# Designing a minibinder against TsaE

The target is the bacterial tRNA threonylcarbamoyladenosine biosynthesis protein TsaE: MSELIVNLHTEKATNQFGKIISKLIKVGDIIFLSGEMGSGKTFLARSIITSLLKEEIEIPSPTFTIIQEYECKEFTIAHADLYRIKNKNELEALGIDEILEKGSILIEWPEKLKNIYENDTLEIKFLEIKDKKSLSLVNIKGWKKRIEILKSKKYG

The starting design is a 90-residue minibinder: PLTPALRHARRRIAEAEREFERAVGRGEDLEEALRRVPRELHRALAEALASIPDDDRANFPAFLLAQRRAYELLRRLHARVREQRRRRAQ

Predicted structure:
């Protein structure tokens, strides 16, 4: 069930999209990034985080750290890759509940977290349609108006 | 038994915690710590995770707990520096 398809053909367009998303994120938000390895999930996550921090820093892939937290002026943004997580005890050890009380989280490989939280949630699916990369934005909860804002913008 | 890299990461976290507590107790400026400590802990955690095979269900939960402990310290460090900055702005 897709509510918006976005075609991002360049890194510049992806960065513009990430900047707009960063302005719409609220405390308590969960953003799922789903798609195949190499589809651009980490690149978009970095773009969002860099825009929130307002500085160009090296943001490593969470594949090597599972979860990384970044302190913004008024809240925390976290970036997690759940590929290696196998069970609920390991999920609990990440402290996601505590993060969501004061910030938001971008989650790669989100399947084990679906339907666990009642928080506002956006899913961004990375798709390839006829050799072109597209994003499908799905309002899981609480993003209906924010998706309309994203629909009104131009990327590229 | 824990991998050498995971043991090292846990030691670095414990050392950073003690250094933080001492600096807070002495009222020391923590701006330099805020630049240095996150990089040190991230490096140690990355090395620890790299030392843990995908099927190692003993070390991997221990790594997750170490990571959570490290980020708890980093949150406290950020909060303390924000407070120091506010006091200087008054």
């Amino acid at each position: 069930m897709s509510e918006l398809i976005v075609n991002l053909h360049t890194e510049k367009a992806t960065n513009q999209f990430g900047k707009i998303i960063s302005k719409l994120i609220k405390v308590g938000d969960i953003i799922f990034l789903s798609g195949e390895m190499g589809s651009g999930k980490t690149f978009l996550a970095r773009s969002i985080i860099t825009s929130l921090l307002k500085e160009e820093i090296e943001i490593p892939s969470p594949t090597f750290t599972i979860i990384q937290e970044y302190e913004c002026k008024e809240f925390t943004i976290a970036h997690a890759d759940l590929y290696r997580i196998k069970n609920k005890n390991e999920l609990e050890a990440l402290g996601i509940d505590e993060i969501l009380e004061k910030g938001s989280i971008l989650i790669e490989w989100p399947e084990k977290l679906k339907n666990i939280y009642e928080n506002d949630t956006l899913e961004i699916k990375f798709l390839e349609i006829k050799d072109k990369k597209s994003l499908s934005l799905v309002n899981i909860k609480g993003w209906k108006k924010r998706i309309e804002i994203l629909k009104s913008k131009k990327y590229g | 038994p824990l991998t050498p890299a995971l043991r090292h990461a846990r030691r670095r976290i414990a050392e950073a915690e003690r250094e933080f507590e001492r600096a807070v107790g002495r009222g020391e400026d923590l701006e330099e710590a805020l630049r240095r400590v996150p990089r040190e802990l991230h490096r140690a955690l990355a090395e620890a995770l790299a030392s843990i095979p995908d099927d190692d269900r003993a070390n991997f939960p221990a790594f997750l707990l170490a990571q959570r402990r490290a980020y708890e310290l980093l949150r406290r460090l950020h909060a303390r520096v924000r407070e120091q900055r506010r006091r200087r702005a008054q």

The target site combines nonpolar side chains (F64, I66, I67, I85, A93), acidic ones (E69, E90, E92, E98) and a loop carrying Y83, R84 and K86. The binder meets it with its second and third helices and the loop between them.

All structures and effects on binding here are model predictions, with no assay behind them. Each candidate alters the binder and is compared with the parent sequence, the best design so far.

## L to M at position 49, R to L at position 57

For these swaps, the model expects binding to fall sharply. In the parent sequence, L49 rests against target F64, T65 and I66, while R57 forms a salt bridge with target E90. The candidate cannot be placed reliably, and neither swap can be singled out. Both are dropped.

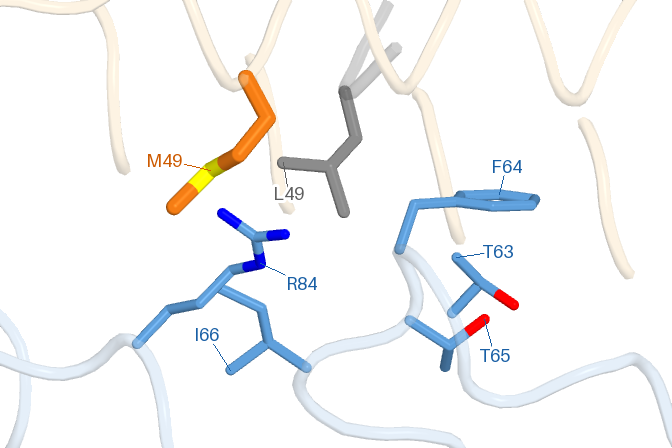
L to M at position 49 near target F64, T65 and I66, with the old side chain gray, the new one orange and target residues blue. In every panel, a dashed line is a polar contact in that particular model; the description keeps to bonds found in a majority of the models.

## R to S at position 75

Taken on its own, this swap appears binding-neutral in the model. The third helix trades a salt bridge with target E69 for a hydrogen bond to target K102, and binder R68 loses its hydrogen bond to the backbone of target E92. The new bond may offset the losses. R75 stays.

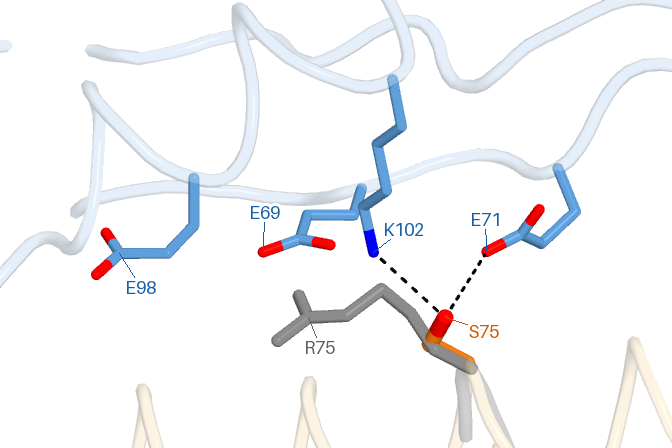
R to S at position 75, with target E69, E98 and K102.

## D to W at position 54

With this swap in the loop, predicted binding appears enhanced. D54 forms a salt bridge with target R84, whereas W54 lies against target Y83 and R84 and makes a backbone hydrogen bond to R84. A broad indole ring suits aromatic and arginine neighbors, which may outweigh the lost charge pair. W54 joins the parent sequence.

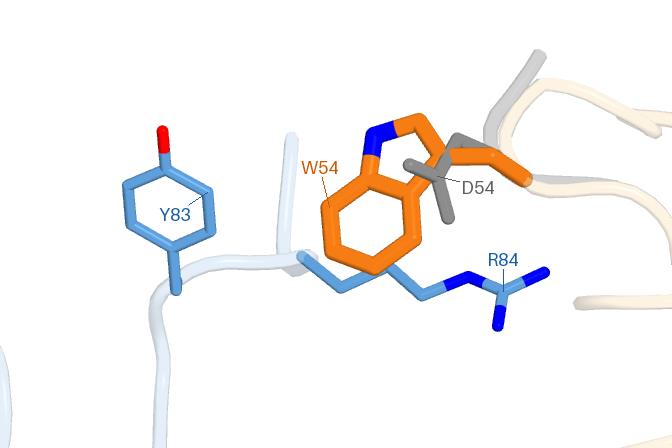
D to W at position 54, with target Y83 and R84.

## Q to Y at position 67

For this swap, the model expects binding to fall steeply. Binder Q67, in the third helix, touches target I67 and hydrogen-bonds to its backbone. Tyrosine yields no dependable complex, perhaps because its ring fits poorly where a slender amide sits. Q67 stays.

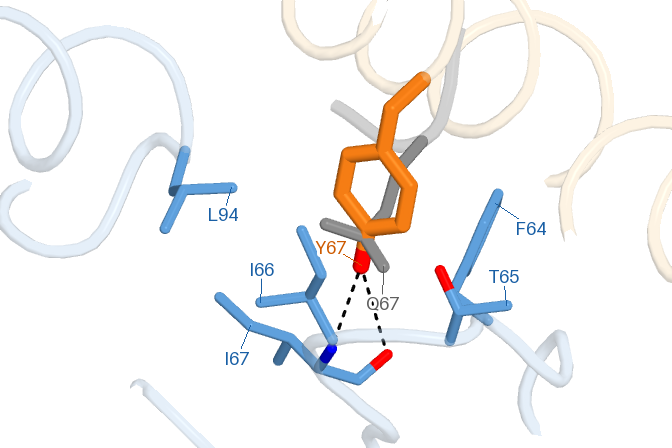
Q to Y at position 67, with target F64, I66, I67 and L94.

## R to E at position 68

Taken alone, this swap appears to strongly disfavor binding in the model. Binder R68, also in the third helix, bonds to the backbone of target E92 and pairs with target E98. No reliable pose emerges for glutamate, which cannot donate that hydrogen bond and would likely be repelled by E98. The swap is dropped.

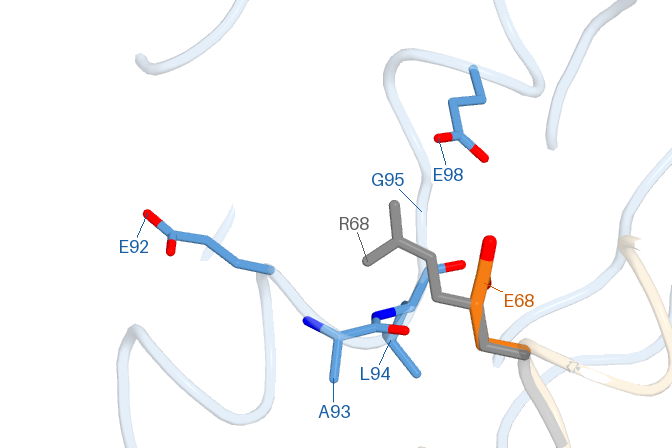
R to E at position 68, overlaid on the parent's pose, with target E92, G95 and E98.

## R to S at position 39, L to M at position 64

With these swaps, predicted binding appears greatly diminished. Binder R39, in the second helix, pairs with target E58, and binder L64 nestles among target I66, I85, E90 and A93. The candidate's placement is uncertain, and either the lost charge or the reshaped nonpolar side chain could be responsible. Neither swap is kept.

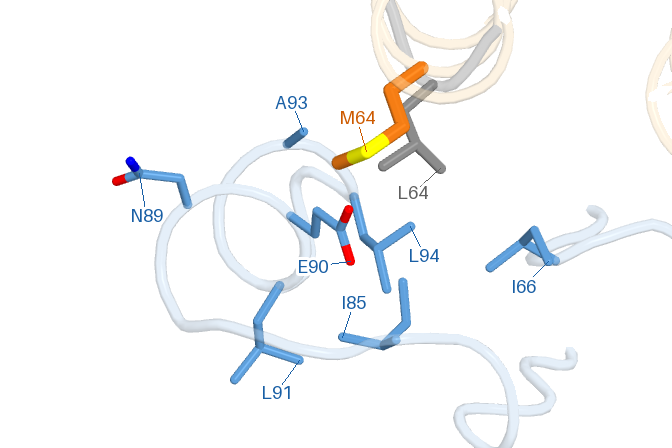
L to M at position 64, overlaid on the parent's pose, with target I66, I85, E90 and A93.

## R to K at position 85

For this swap, the model expects binding to hold. Near the binder's C-terminus, R85 only grazes target E56, and K85 finds no lasting partner. Binder H42 gains contact with target P60. Position 85 seems peripheral, and the parent sequence stands.

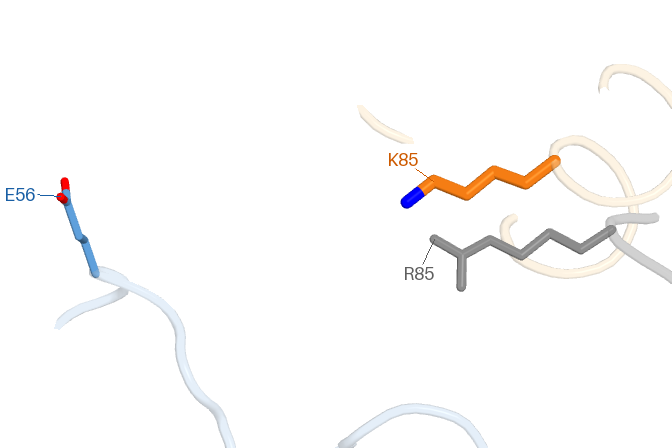
R to K at position 85, with target E56.

## P to Y at position 61

On its own, this swap appears to favor binding in the model. Binder P61, early in the third helix, makes no consistent target contact, but Y61 reaches target N89, E90 and A93. Binder R57 also gains a hydrogen bond to the backbone of target R84, and binder R68 and R82 meet target G95 and K73, respectively. The ring plausibly covers unused surface. Y61 is carried forward.

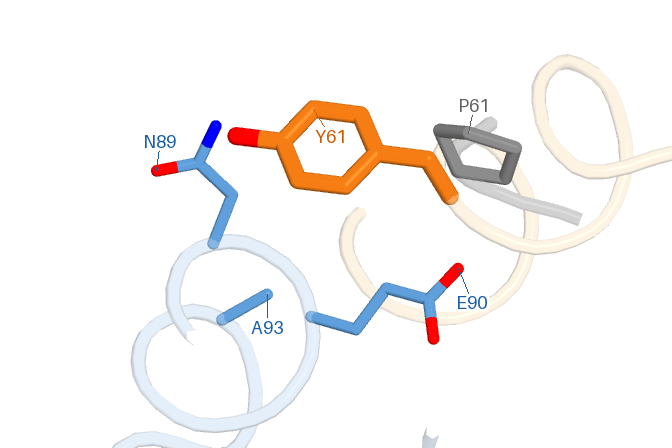
P to Y at position 61, with target N89, E90 and A93.

## Q to L at position 67

With leucine here, predicted binding appears much diminished. Its side chain cannot reproduce the hydrogen bond from binder Q67 to the backbone of target I67, and the model settles on no clear pose. With the tyrosine result, this suggests that both shape and polarity matter. Q67 stays.

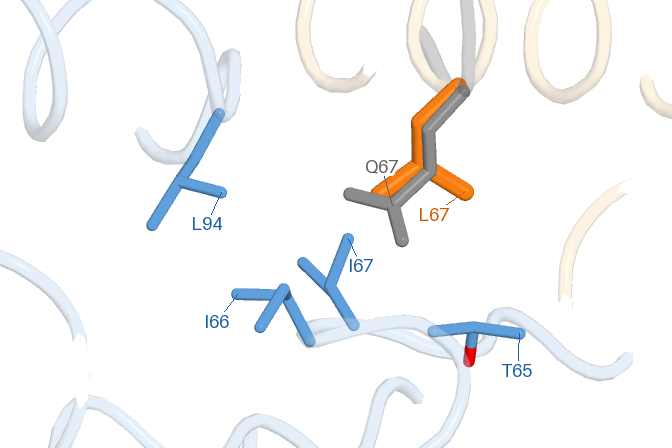
Q to L at position 67, overlaid on the parent's pose, with target T65, I66 and I67.

## R to M at position 68

For this swap, the model expects binding to fall sharply. Methionine is long and flexible, but cannot supply arginine's bonds to target E92 and E98, and no trustworthy complex results. Removing the positive head group seems costly even without reversing the charge. R68 stays.

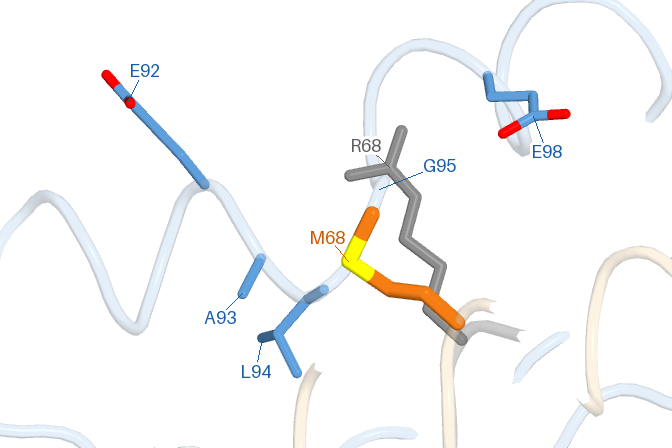
R to M at position 68, overlaid on the parent's pose, with target E92, G95 and E98.

## L to W at position 49, Q to Y at position 67

Taken together, these swaps appear to strongly disfavor binding in the model. Binder W49 keeps target I66 and reaches R84, but loses F64 and T65. Binder Y67 lies against target F64, I66 and L94 and still bonds to the backbone of I67.

Meanwhile, binder L64 shifts from target I66 to L94, and binder R68 loses target E92 and G95. The rings may displace their neighbors, although Y67 also fares badly without W49. Both are dropped.

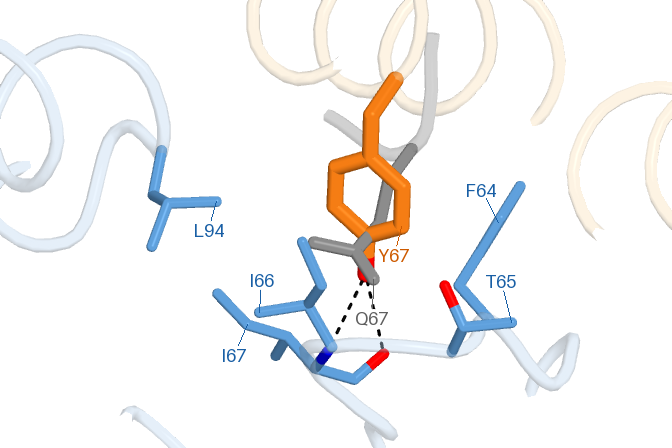
Q to Y at position 67, with target F64, I66, I67 and L94.

## R to N at position 68

With asparagine here, predicted binding appears greatly diminished. The candidate has no reliable pose. Asparagine can donate hydrogen bonds, but it is neutral and probably too short to replace arginine at target E92 and E98. R68 stays.

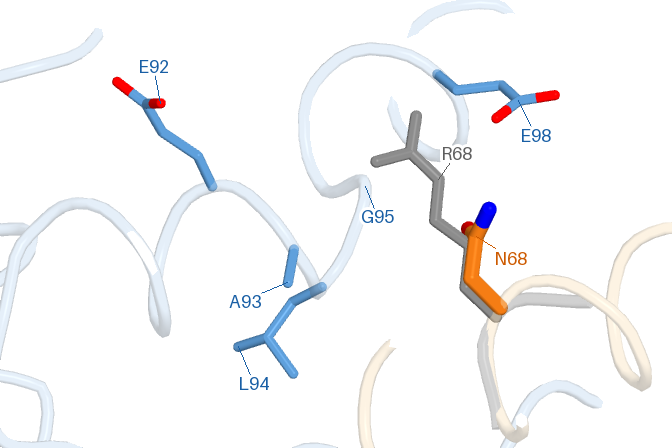
R to N at position 68, overlaid on the parent's pose, with target E92, G95 and E98.

## I to L at position 52, R to K at position 86

For these swaps, the model expects binding to fall steeply. Binder I52, in the loop, makes a backbone hydrogen bond to target R84, and binder R86 pairs with target E74. Both interactions could in principle survive such conservative changes, so the contacts do not explain why the candidate cannot be placed. Neither swap is kept.

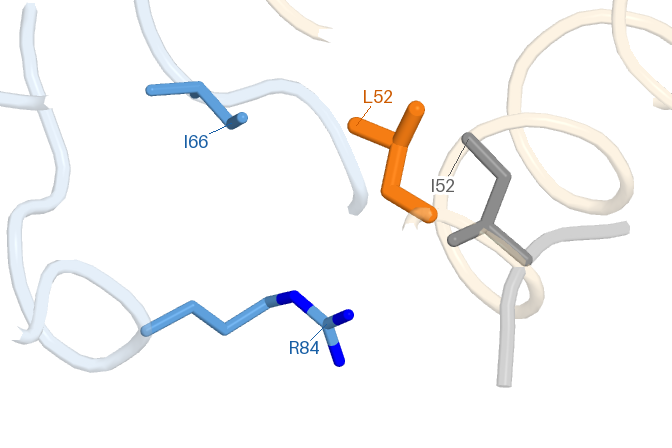
I to L at position 52, with target I66 and R84.

## W to Q at position 54, R to N at position 57

Taken together, these swaps appear binding-neutral in the model. Binder Q54 only brushes target R84, and binder N57 only brushes target K86, giving up the bonds to target R84 and E90. Removing arginine may ease repulsion from those positive neighbors, but the contacts do not fully explain the tie. The parent sequence stands.

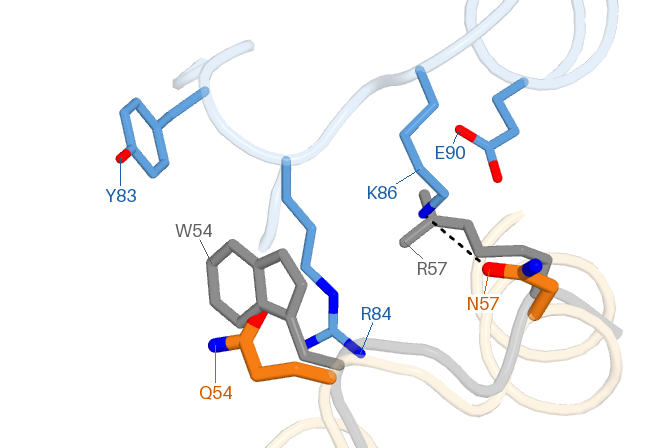
W to Q at position 54 and R to N at position 57, with target Y83, R84, K86 and E90.

## Y to K at position 71, E to R at position 72

With these swaps in the third helix, predicted binding appears enhanced. Binder Y71 touches target Q68 and E69, whereas K71 lies along target I67 and E69 and bonds to the backbone of L94. Binder E72 sits near the like-charged target E98, and R72 forms a salt bridge with it.

Binder F63 and R82 lose target I66 and K73, respectively. Better charge matching likely outweighs this, though neither swap is tested alone. Both are carried forward.

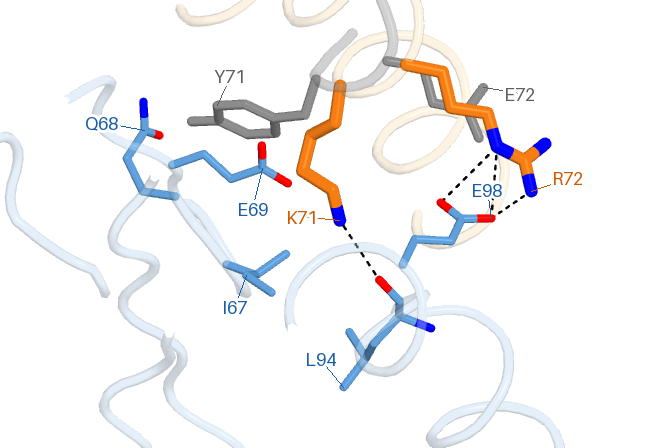
Y to K at position 71 and E to R at position 72, with target I67, E69, L94 and E98.

## R to T at position 57

For this swap, the model expects binding to fall. Binder R57 bonds to the backbone of target R84, rests on K86 and pairs with E90, while the shorter T57 just skims E90. A new backbone hydrogen bond between binder W54 and target K86 apparently does not compensate. R57 stays.

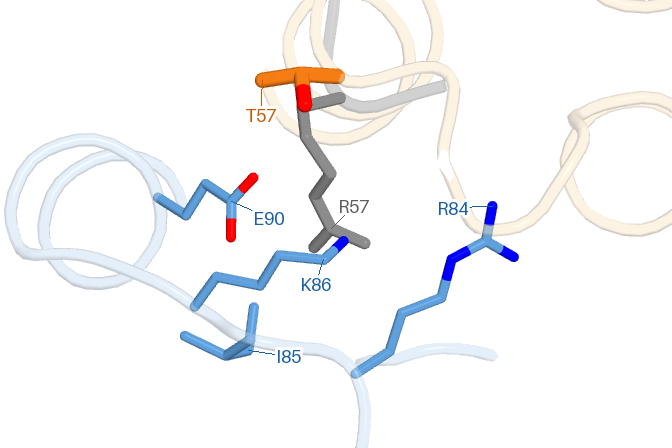
R to T at position 57, with target R84, K86 and E90.

## L to D at position 64, R to K at position 68

Taken together, these swaps appear to strongly disfavor binding in the model. No dependable complex emerges. Aspartate would put a charge against target I66, I85 and A93, while lysine lacks the broad head group with which arginine engages target E92 and E98. Either could be responsible, and both are dropped.

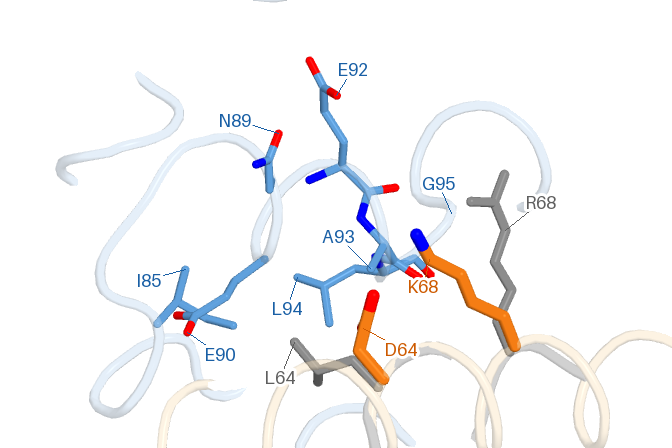
L to D at position 64 and R to K at position 68, overlaid on the parent's pose, with target I85, E90, E92 and A93.

## R to K at position 57

With lysine here, predicted binding appears diminished. Binder K57 keeps the charge but holds none of arginine's contacts with target R84, K86 and E90. Arginine's geometry may matter in this parent sequence, although asparagine is tolerated alongside Q54 in an earlier one. R57 stays.

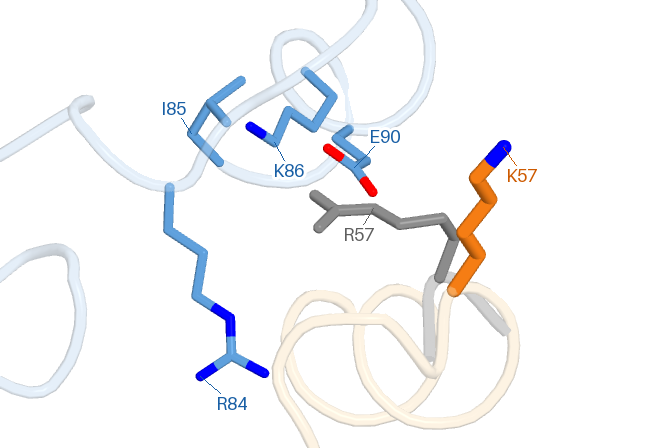
R to K at position 57, with target R84, K86 and E90.

## The resulting design

The best design overall is: PLTPALRHARRRIAEAEREFERAVGRGEDLEEALRRVPRELHRALAEALASIPWDDRANFYAFLLAQRRAKRLLRRLHARVREQRRRRAQ

It carries W54, Y61, K71 and R72. Its modelled interface is confident, and it is predicted to bind far better than the starting design.

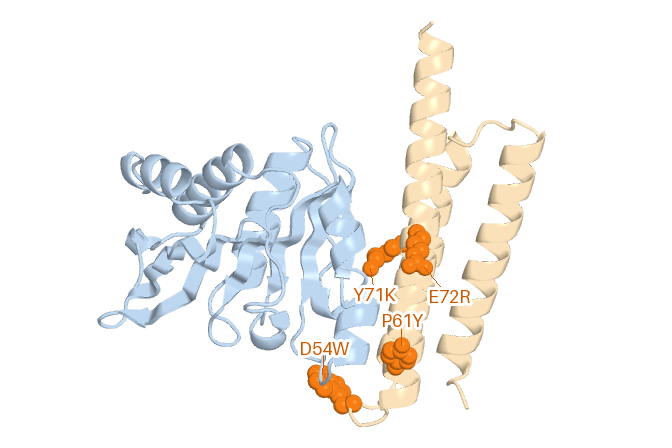
The whole final complex, with the target pale blue, the binder pale orange and the changed side chains as orange spheres.

## What the target wants from a binder

The predictions favor a nonpolar center, with binder L49, F60 and L64 around target I66, though none is varied alone. Beside it, they favor binder Q67 against target I67 and binder R68 reaching target E92 and E98. Every replacement tried at these two positions accompanies a large predicted loss.

At the edges, the model prefers aromatic rings: binder Y61 over target N89, E90 and A93, and binder W54 against target Y83 and R84, although W54 can be exchanged together with R57 at little cost. Binder I52 and P53 hold target R84 through backbone hydrogen bonds.

Facing the target's acidic residues, the predictions favor arginine at binder position 57 and the binder pair K71 and R72, while binder positions 75 and 85 tolerate the swaps tried. They argue against acidic side chains near target E98, extra bulk at binder position 67, and assuming that lysine can stand in for arginine.